# Side chains at the interface of a minibinder and a DUF3179 protein

The target is a DUF3179 domain-containing protein from Gammaproteobacteria.

Target sequence: MFNTPFNDIRLKNKQEVLALRFAGAPKNQLAIDTQFLIENPLYTNKVGQQKLIVLTDNTGANRVYDPEEVLLIHYDQDTTLTDNKGNRWLLTEGALTAADGKQLKRLPYHRAFWFGWYATYPNTRLIK

Starting minibinder: GLFMRIYVVKNEEEVEKVLKEYGFTLSDLRPLSDKAYYAKNKTEKSNIVVVYDEKRKRLRVYEL

Computed backbone of the complex, before any changes:
Amino acid sequence: MFNTPFNDIRLKNKQEVLALRFAGAPKNQLAIDTQFLIENPLYTNKVGQQKLIVLTDNTGANRVYDPEEVLLIHYDQDTTLTDNKGNRWLLTEGALTAADGKQLKRLPYHRAFWFGWYATYPNTRLIK
Amino acid sequence: GLFMRIYVVKNEEEVEKVLKEYGFTLSDLRPLSDKAYYAKNKTEKSNIVVVYDEKRKRLRVYEL
């Protein structure tokens, strides 16, 4: 019978998480259960002061962008988003791009097993 | 700051229970787009946008 210091019962050890940290907020981390993201394909949160939106497409692939002050409310799980003002945005790997050329940039993220992330960042927030 | 909360809602009654947490009822909702609605509370000066994901039985509530 083994107790390990990085074992956390909130999630199974080998469950995959999408995990976020930013250099400007080194004490703040966020892990999101990838199964939660399948059920919530348009998901918004923040880490420190960095707002973020996680988009999950119809194959289960995750992409993270900085929404800035834009309220994105619909995602077709392909390439099209709509904001609350009715503007449409095109999803590419590098950005979300509006018709007027405004871009919301891609943000970096990690994909990890929960046990590995928790072992490194035991104070991480977890969304499941 | 923008807060988004997600609720599992199985029917209209559960949607109304969620709206009541923000001080609204179904009759307060105004259409914004497909399955998206806006409500404004004049006395509290608070606004919400709600988006219903029928396939997943999820209500997203954005506090503005």
């Amino acid at each position: 019978m083994f107790n390990t210091p990085f074992n956390d019962i909130r999630l199974k050890n080998k469950q995959e998480v999408l995990a976020l940290r930013f250099a400007g907020a080194p004490k703040n981390q966020l892990a999101i259960d990838t199964q939660f993201l399948i059920e919530n394909p348009l998901y918004t949160n923040k880490v420190g002061q960095q707002k973020l939106i996680v988009l999950t497409d119809n194959t289960g692939a995750n992409r993270v962008y900085d929404p800035e002050e834009v309220l994105l409310i619909h995602y077709d799980q392909d390439t099209t988003l709509t904001d609350n003002k009715g503007n449409r945005w095109l999803l590419t790997e590098g950005a979300l791009t509006a018709a007027d050329g405004k871009q919301l940039k891609r943000l970096p993220y990690h994909r990890a097993f929960w046990f590995g992330w928790y072992a490194t960042y035991p104070n991480t927030r977890l969304i499941k | 700051g923008l807060f988004m909360r997600i609720y599992v809602v199985k029917n209209e009654e559960e949607v109304e229970k969620v709206l009541k947490e923000y001080g609204f009822t179904l009759s307060d909702l105004r259409p914004l787009s497909d399955k998206a609605y806006y409500a404004k509370n004049k006395t509290e000066k608070s606004n919400i946008v709600v988006v219903y994901d029928e396939k997943r039985k999820r209500l997203r509530v954005y506090e503005l």

All structures and binding effects here are computed, not measured, and may be mistaken.

## The binder's sheet and target L71 and I73

Q: Binder L2, in a loop, rests on target L71, while binder N41 has no steady partner. Binder R60, on strand 5, touches target L42 and hydrogen-bonds to the I73 backbone. Does L2F/N41R/R60Y weaken the interaction?

A: No, the predicted interaction tightens greatly, and this mutant becomes the working design. F2 spans target T44 and L71, Y60 hydrogen-bonds to target N40, and R41 stays unengaged. Binder L32 also settles against target I73 and H74. The aromatic rings may cover more surface, but no substitution is isolated.

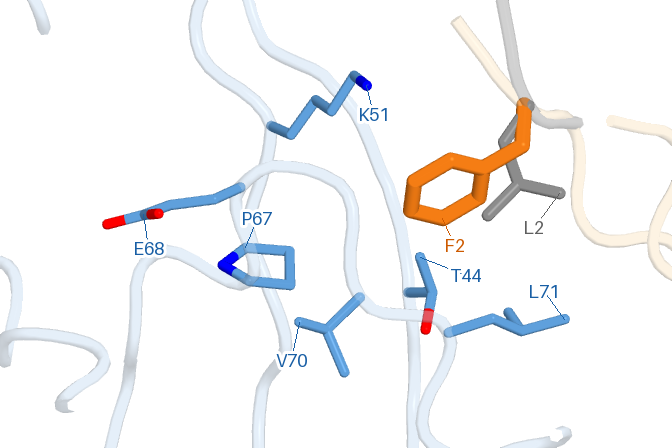
L2F near target T44 and L71, with the old side chain gray, the new one orange and target residues blue. These views use one predicted model apiece and draw its polar contacts as dashes; the text follows the consensus of the predictions, so the two can differ.

Q: Binder Y38 grazes target I73, and binder R58 forms a salt bridge with target E39. Would Y38F/R58M strengthen the grip?

A: No, the predicted grip is far weaker, with no reliable placement of the binder. Methionine cannot pair with E39's negative charge, a plausible cause, though Y38 also loses its hydroxyl.

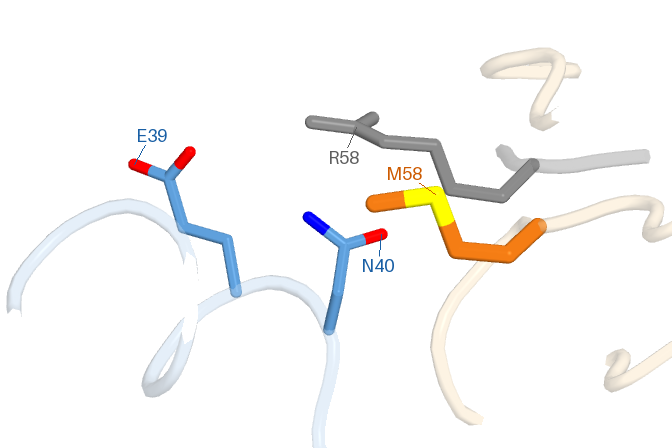
R58M near target E39 and N40.

Q: Binder K40, on strand 3, hydrogen-bonds to the backbone of target N84, and binder Y60 to target N40. Could you say whether K40Q/Y60R is favourable?

A: It is predicted to be neutral and is not kept. Q40 adds a hydrogen bond to N84, while R60 trades target N40 for the I73 backbone. A gain and a loss may cancel.

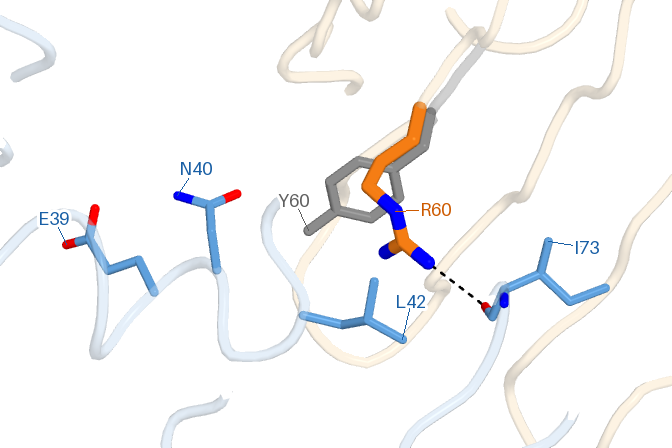
Y60R near target N40 and I73.

Q: Binder V49 and Y62 lean on target L71, and binder V51 on target I73. Should I expect V49I/V51L/Y62E to boost binding?

A: No, expect a steep decline, with no dependable modelled complex. Glutamate puts a charge beside a hydrophobic patch, and the enlarged strand 4 residues may crowd it.

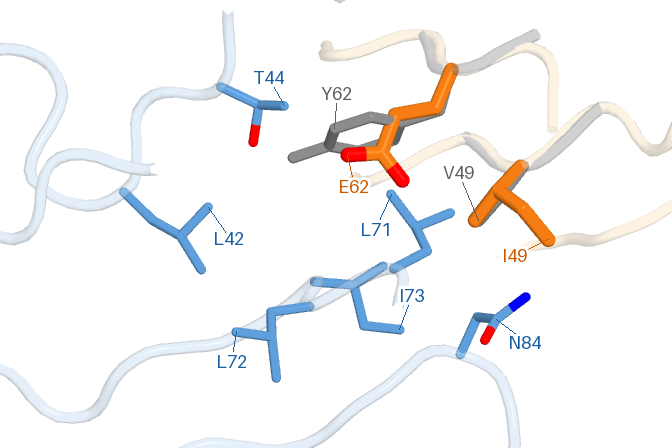
Y62E and V49I, laid onto the earlier design's pose, near target L71 and I73.

## Around target H74 and N84

Q: Binder S33, on strand 2, touches and hydrogen-bonds to target H74, and binder L64 touches target L71. Does S33D/L64V weaken the interaction?

A: No, the predicted interaction is essentially unaffected, and the working design stays. D33 keeps both contacts, while V64 only brushes L71, suggesting that leucine adds little there.

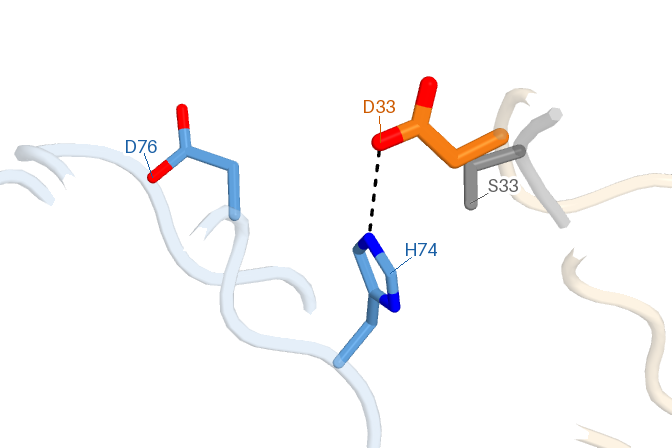
S33D near target H74 and D76.

Q: Binder M4, on strand 1, lies against target Y43 and T44, and binder L32 against target I73 and H74. Would M4L/L32M strengthen the grip?

A: No, predicted binding stays roughly level, and neither substitution is kept. L4 retains only Y43, while M32 retains both partners. Similarly sized hydrophobic side chains seem tolerated here.

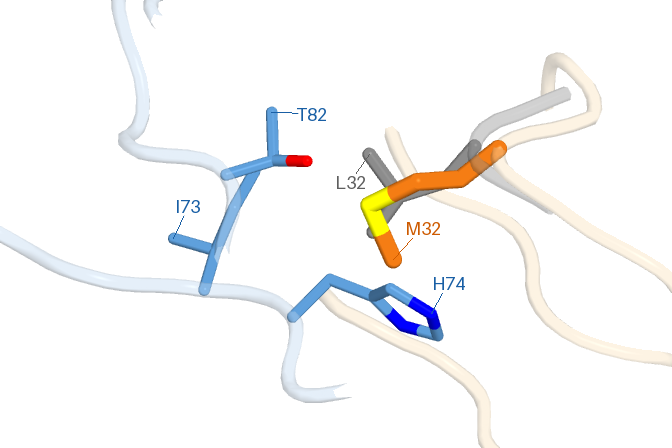
L32M near target I73, H74 and T82.

Q: Binder K40 bonds to the backbone of target N84, and binder L64 touches target L71. Is K40Q/L64S a favourable change?

A: Yes, it is predicted to be favourable and becomes the working design. Q40 again adds a hydrogen bond to N84, while S64 leaves the interface and binder F2 loses target T44. Glutamine's amide can both donate and accept hydrogen bonds, which may suit asparagine, though serine could also contribute.

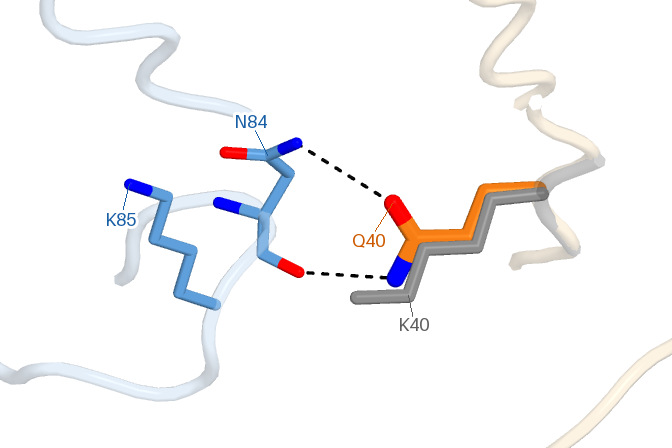
K40Q near target N84 and K85.

Q: Binder I6 touches target F36 and Y43, binder L32 touches target I73 and H74, and binder Q40 bonds to target N84. Should I expect I6V/L32V/Q40S to boost binding?

A: No, expect a decline. V6 loses F36 and S40 loses N84, although V32 adds target T82. The shorter side chains at 6 and 40 probably cannot reach.

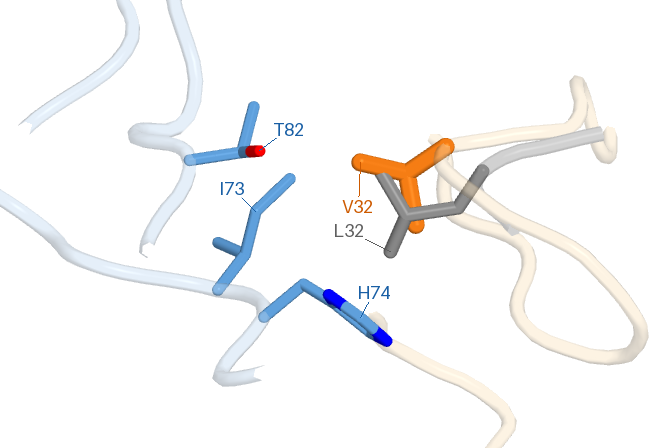
L32V near target I73, H74 and T82.

Q: Binder Q40 bonds to target N84, and binder V49 touches target L71. Binder R56, in a loop, touches target P41 and hydrogen-bonds to Q77. Does Q40A/V49F/R56E weaken the interaction?

A: Yes, it is predicted to weaken it severely, leaving no trustworthy binding arrangement. Alanine gives up the amide, phenylalanine may be too bulky, and glutamate could repel target E39. Their shares are unknown.

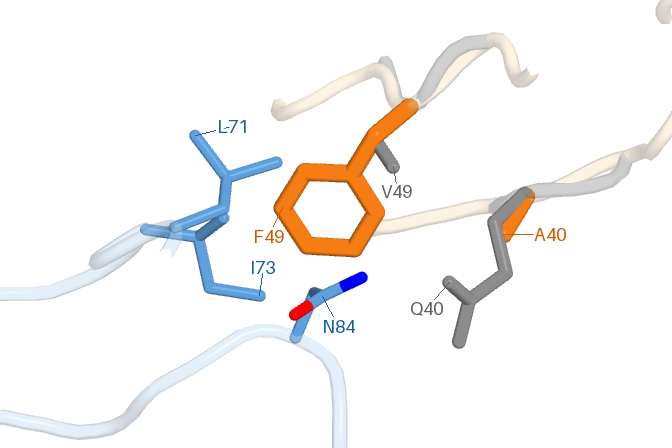
V49F and Q40A, laid onto the earlier design's pose, near target L71, I73 and N84.

Q: Binder L32 touches target I73 and H74, binder A36 grazes H74, and binder Y62 rests on target L71. Would L32Y/A36V/Y62M strengthen the grip?

A: No, the modelled grip weakens greatly. Y32 hydrogen-bonds to target T82 but leaves I73, V36 still grazes H74, and M62 touches L71 and I73. Binder S33 and V51 lose target H74 and I73 respectively, so the bulky tyrosine may displace the sheet.

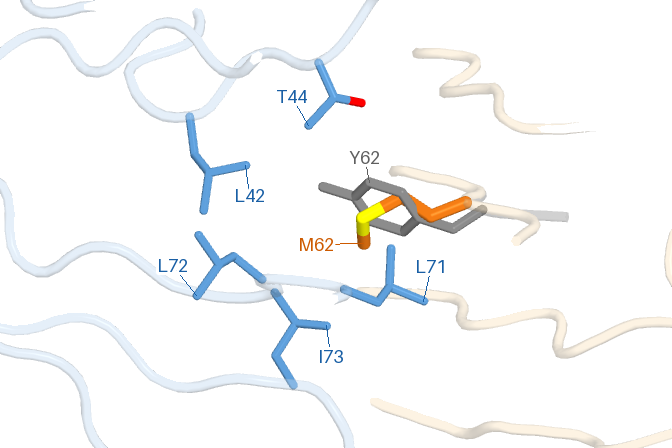
Y62M near target L71 and I73.

## The binder's N-terminal end

Q: Binder F2 touches target L71, and binder M4 touches target Y43 and T44. Might F2H/M4F be favourable?

A: No, the prediction is unfavourable. F4 keeps both partners, but H2 has no lasting contact. Histidine is probably too polar for L71.

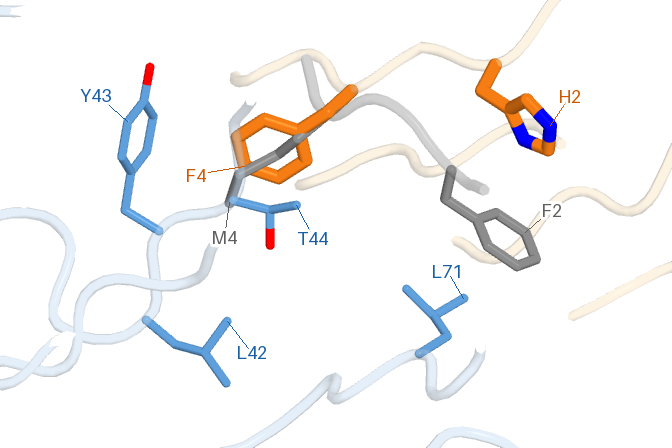
M4F and F2H near target Y43, T44 and L71.

Q: Binder F2 touches target L71, and binder Y60 bonds to target N40. Should I expect a boost from F2L/Y60R, which restores both starting residues?

A: No, expect a large decline. L2 still touches L71, R60 returns to the target I73 backbone, and binder I6 loses target F36. At least one ring appears important. Y60R earlier came with a neutral result, which points toward F2, but K40Q may have masked a cost then.

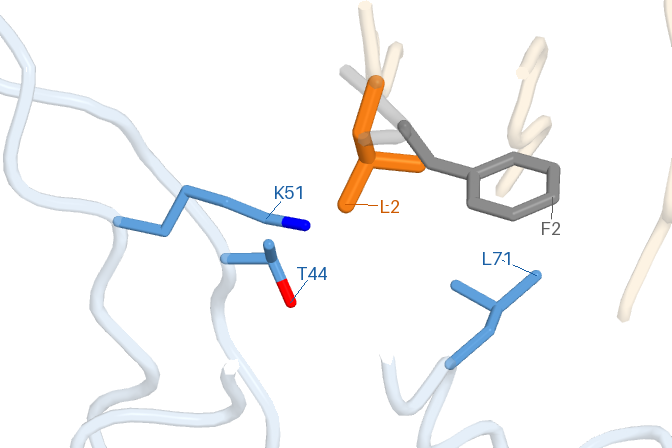
F2L near target T44, K51 and L71.

Q: Binder F2 touches target L71, and binder R56 engages target P41 and Q77. Does F2Y/R56G weaken the interaction?

A: No, the computed interaction barely changes, and the working design stays. Y2 keeps L71, G56 loses both partners, and binder R58 gains a hydrogen bond to target N40. Tyrosine seems an adequate ring, and R56 may be dispensable.

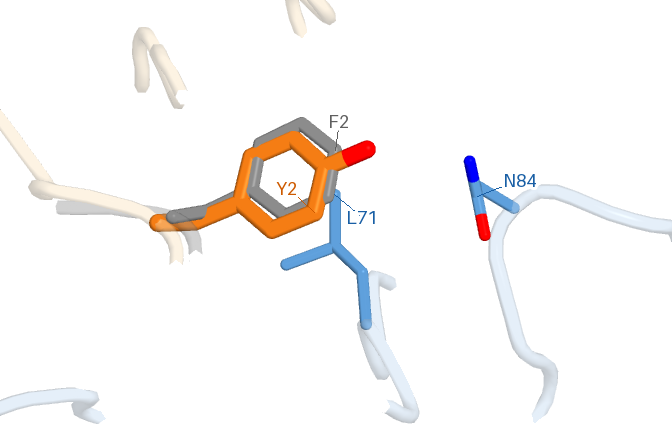
F2Y near target L71 and N84.

## Strand 5 and the edges of the interface

Q: Binder N47, on strand 4, grazes target N84, and binder Y62, on strand 5, rests on target L71. Would N47H/Y62W strengthen the grip?

A: Yes, predicted binding strengthens, and this becomes the working design. W62 covers target L71 and I73 and hydrogen-bonds to T44, while H47 still only grazes N84. The indole's broad face and NH offer a likely explanation, although the substitution is not isolated.

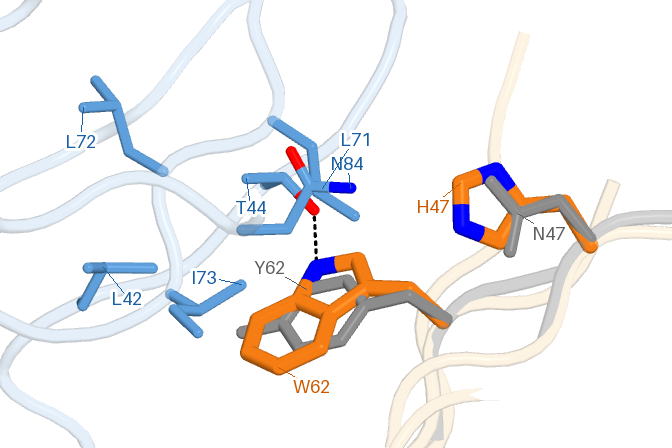
Y62W and N47H near target T44, L71, I73 and N84.

Q: Binder A36 skims target H74, and binder Q40 bonds to target N84. Could you say whether A36H/Q40P is favourable?

A: It is predicted to be unfavourable. H36 presses against H74, but P40 loses N84 and binder Y38 loses target I73. Proline lacks glutamine's amide and may distort strand 3.

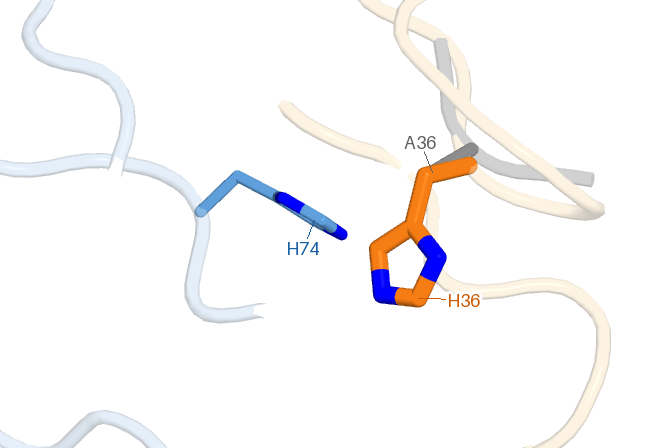
A36H near target H74.

Q: Neither binder E13, in the helix, nor binder I48, on strand 4, has a steady target partner. Should I expect E13K/I48V to boost binding?

A: No, expect no change, and neither is kept. Both positions stay out of contact, which probably explains why even a charge reversal passes unnoticed.

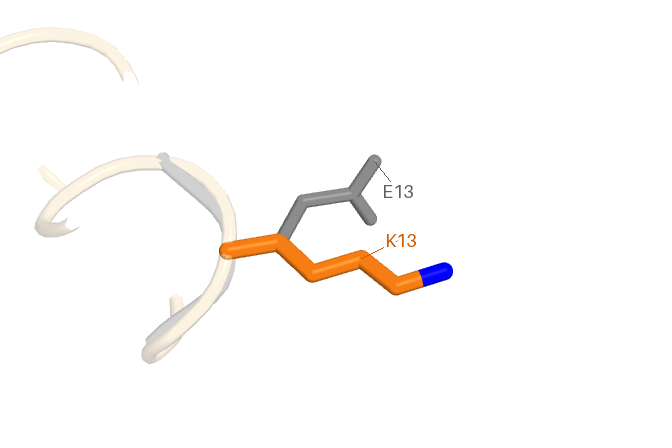
E13K, with no target residue close enough to be drawn.

Q: Binder S33 touches and hydrogen-bonds to target H74, and binder R56 engages target P41 and Q77. Does S33A/R56K weaken the interaction?

A: No, the predicted interaction is about the same, and the working design stays. A33 still touches H74 and K56 still touches P41. Both hydrogen bonds disappear, suggesting that they contribute little.

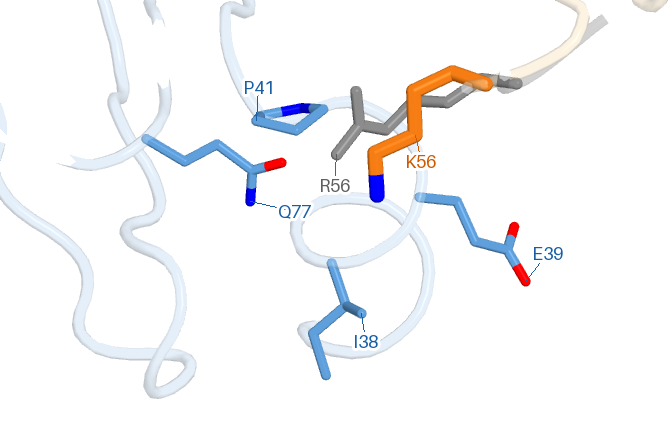
R56K near target P41 and Q77.

## What this target wants from a binder

The best design carries L2F/K40Q/N41R/N47H/R60Y/Y62W/L64S and is predicted to bind far better than the starting one.

Final minibinder: GFFMRIYVVKNEEEVEKVLKEYGFTLSDLRPLSDKAYYAQRKTEKSHIVVVYDEKRKRLYVWES

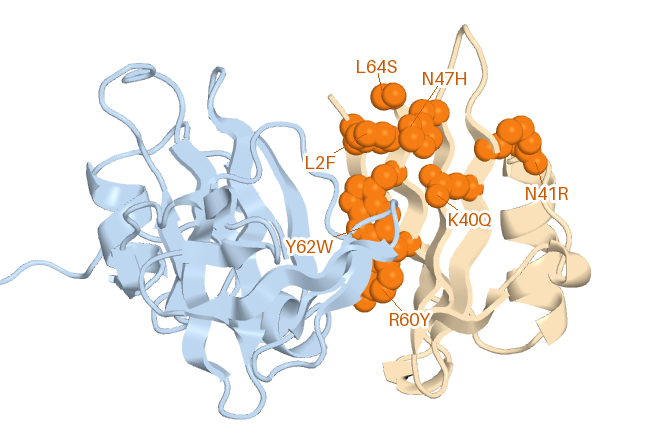
The final complex, with the target pale blue, the binder pale orange and side chains that differ from the start as orange spheres.

The predictions favor hydrophobic cover over target L71 and I73, supplied by binder F or Y at 2, W at 62, L or M at 32, Y38, and compact valines at 49 and 51. Binder M4 and I6 extend that cover toward target Y43 and F36. Around it they favor polar partners: binder Q40 for target N84, R58 for target E39, and Y60 for target N40. Binder positions 33, 56 and 64 appear more forgiving.

They disfavor charge at binder 62, histidine or leucine at 2, extra bulk at 49 and 51, tyrosine at 32, and losing Q40 or R58. Every mutant combines substitutions, so each of these preferences remains an inference.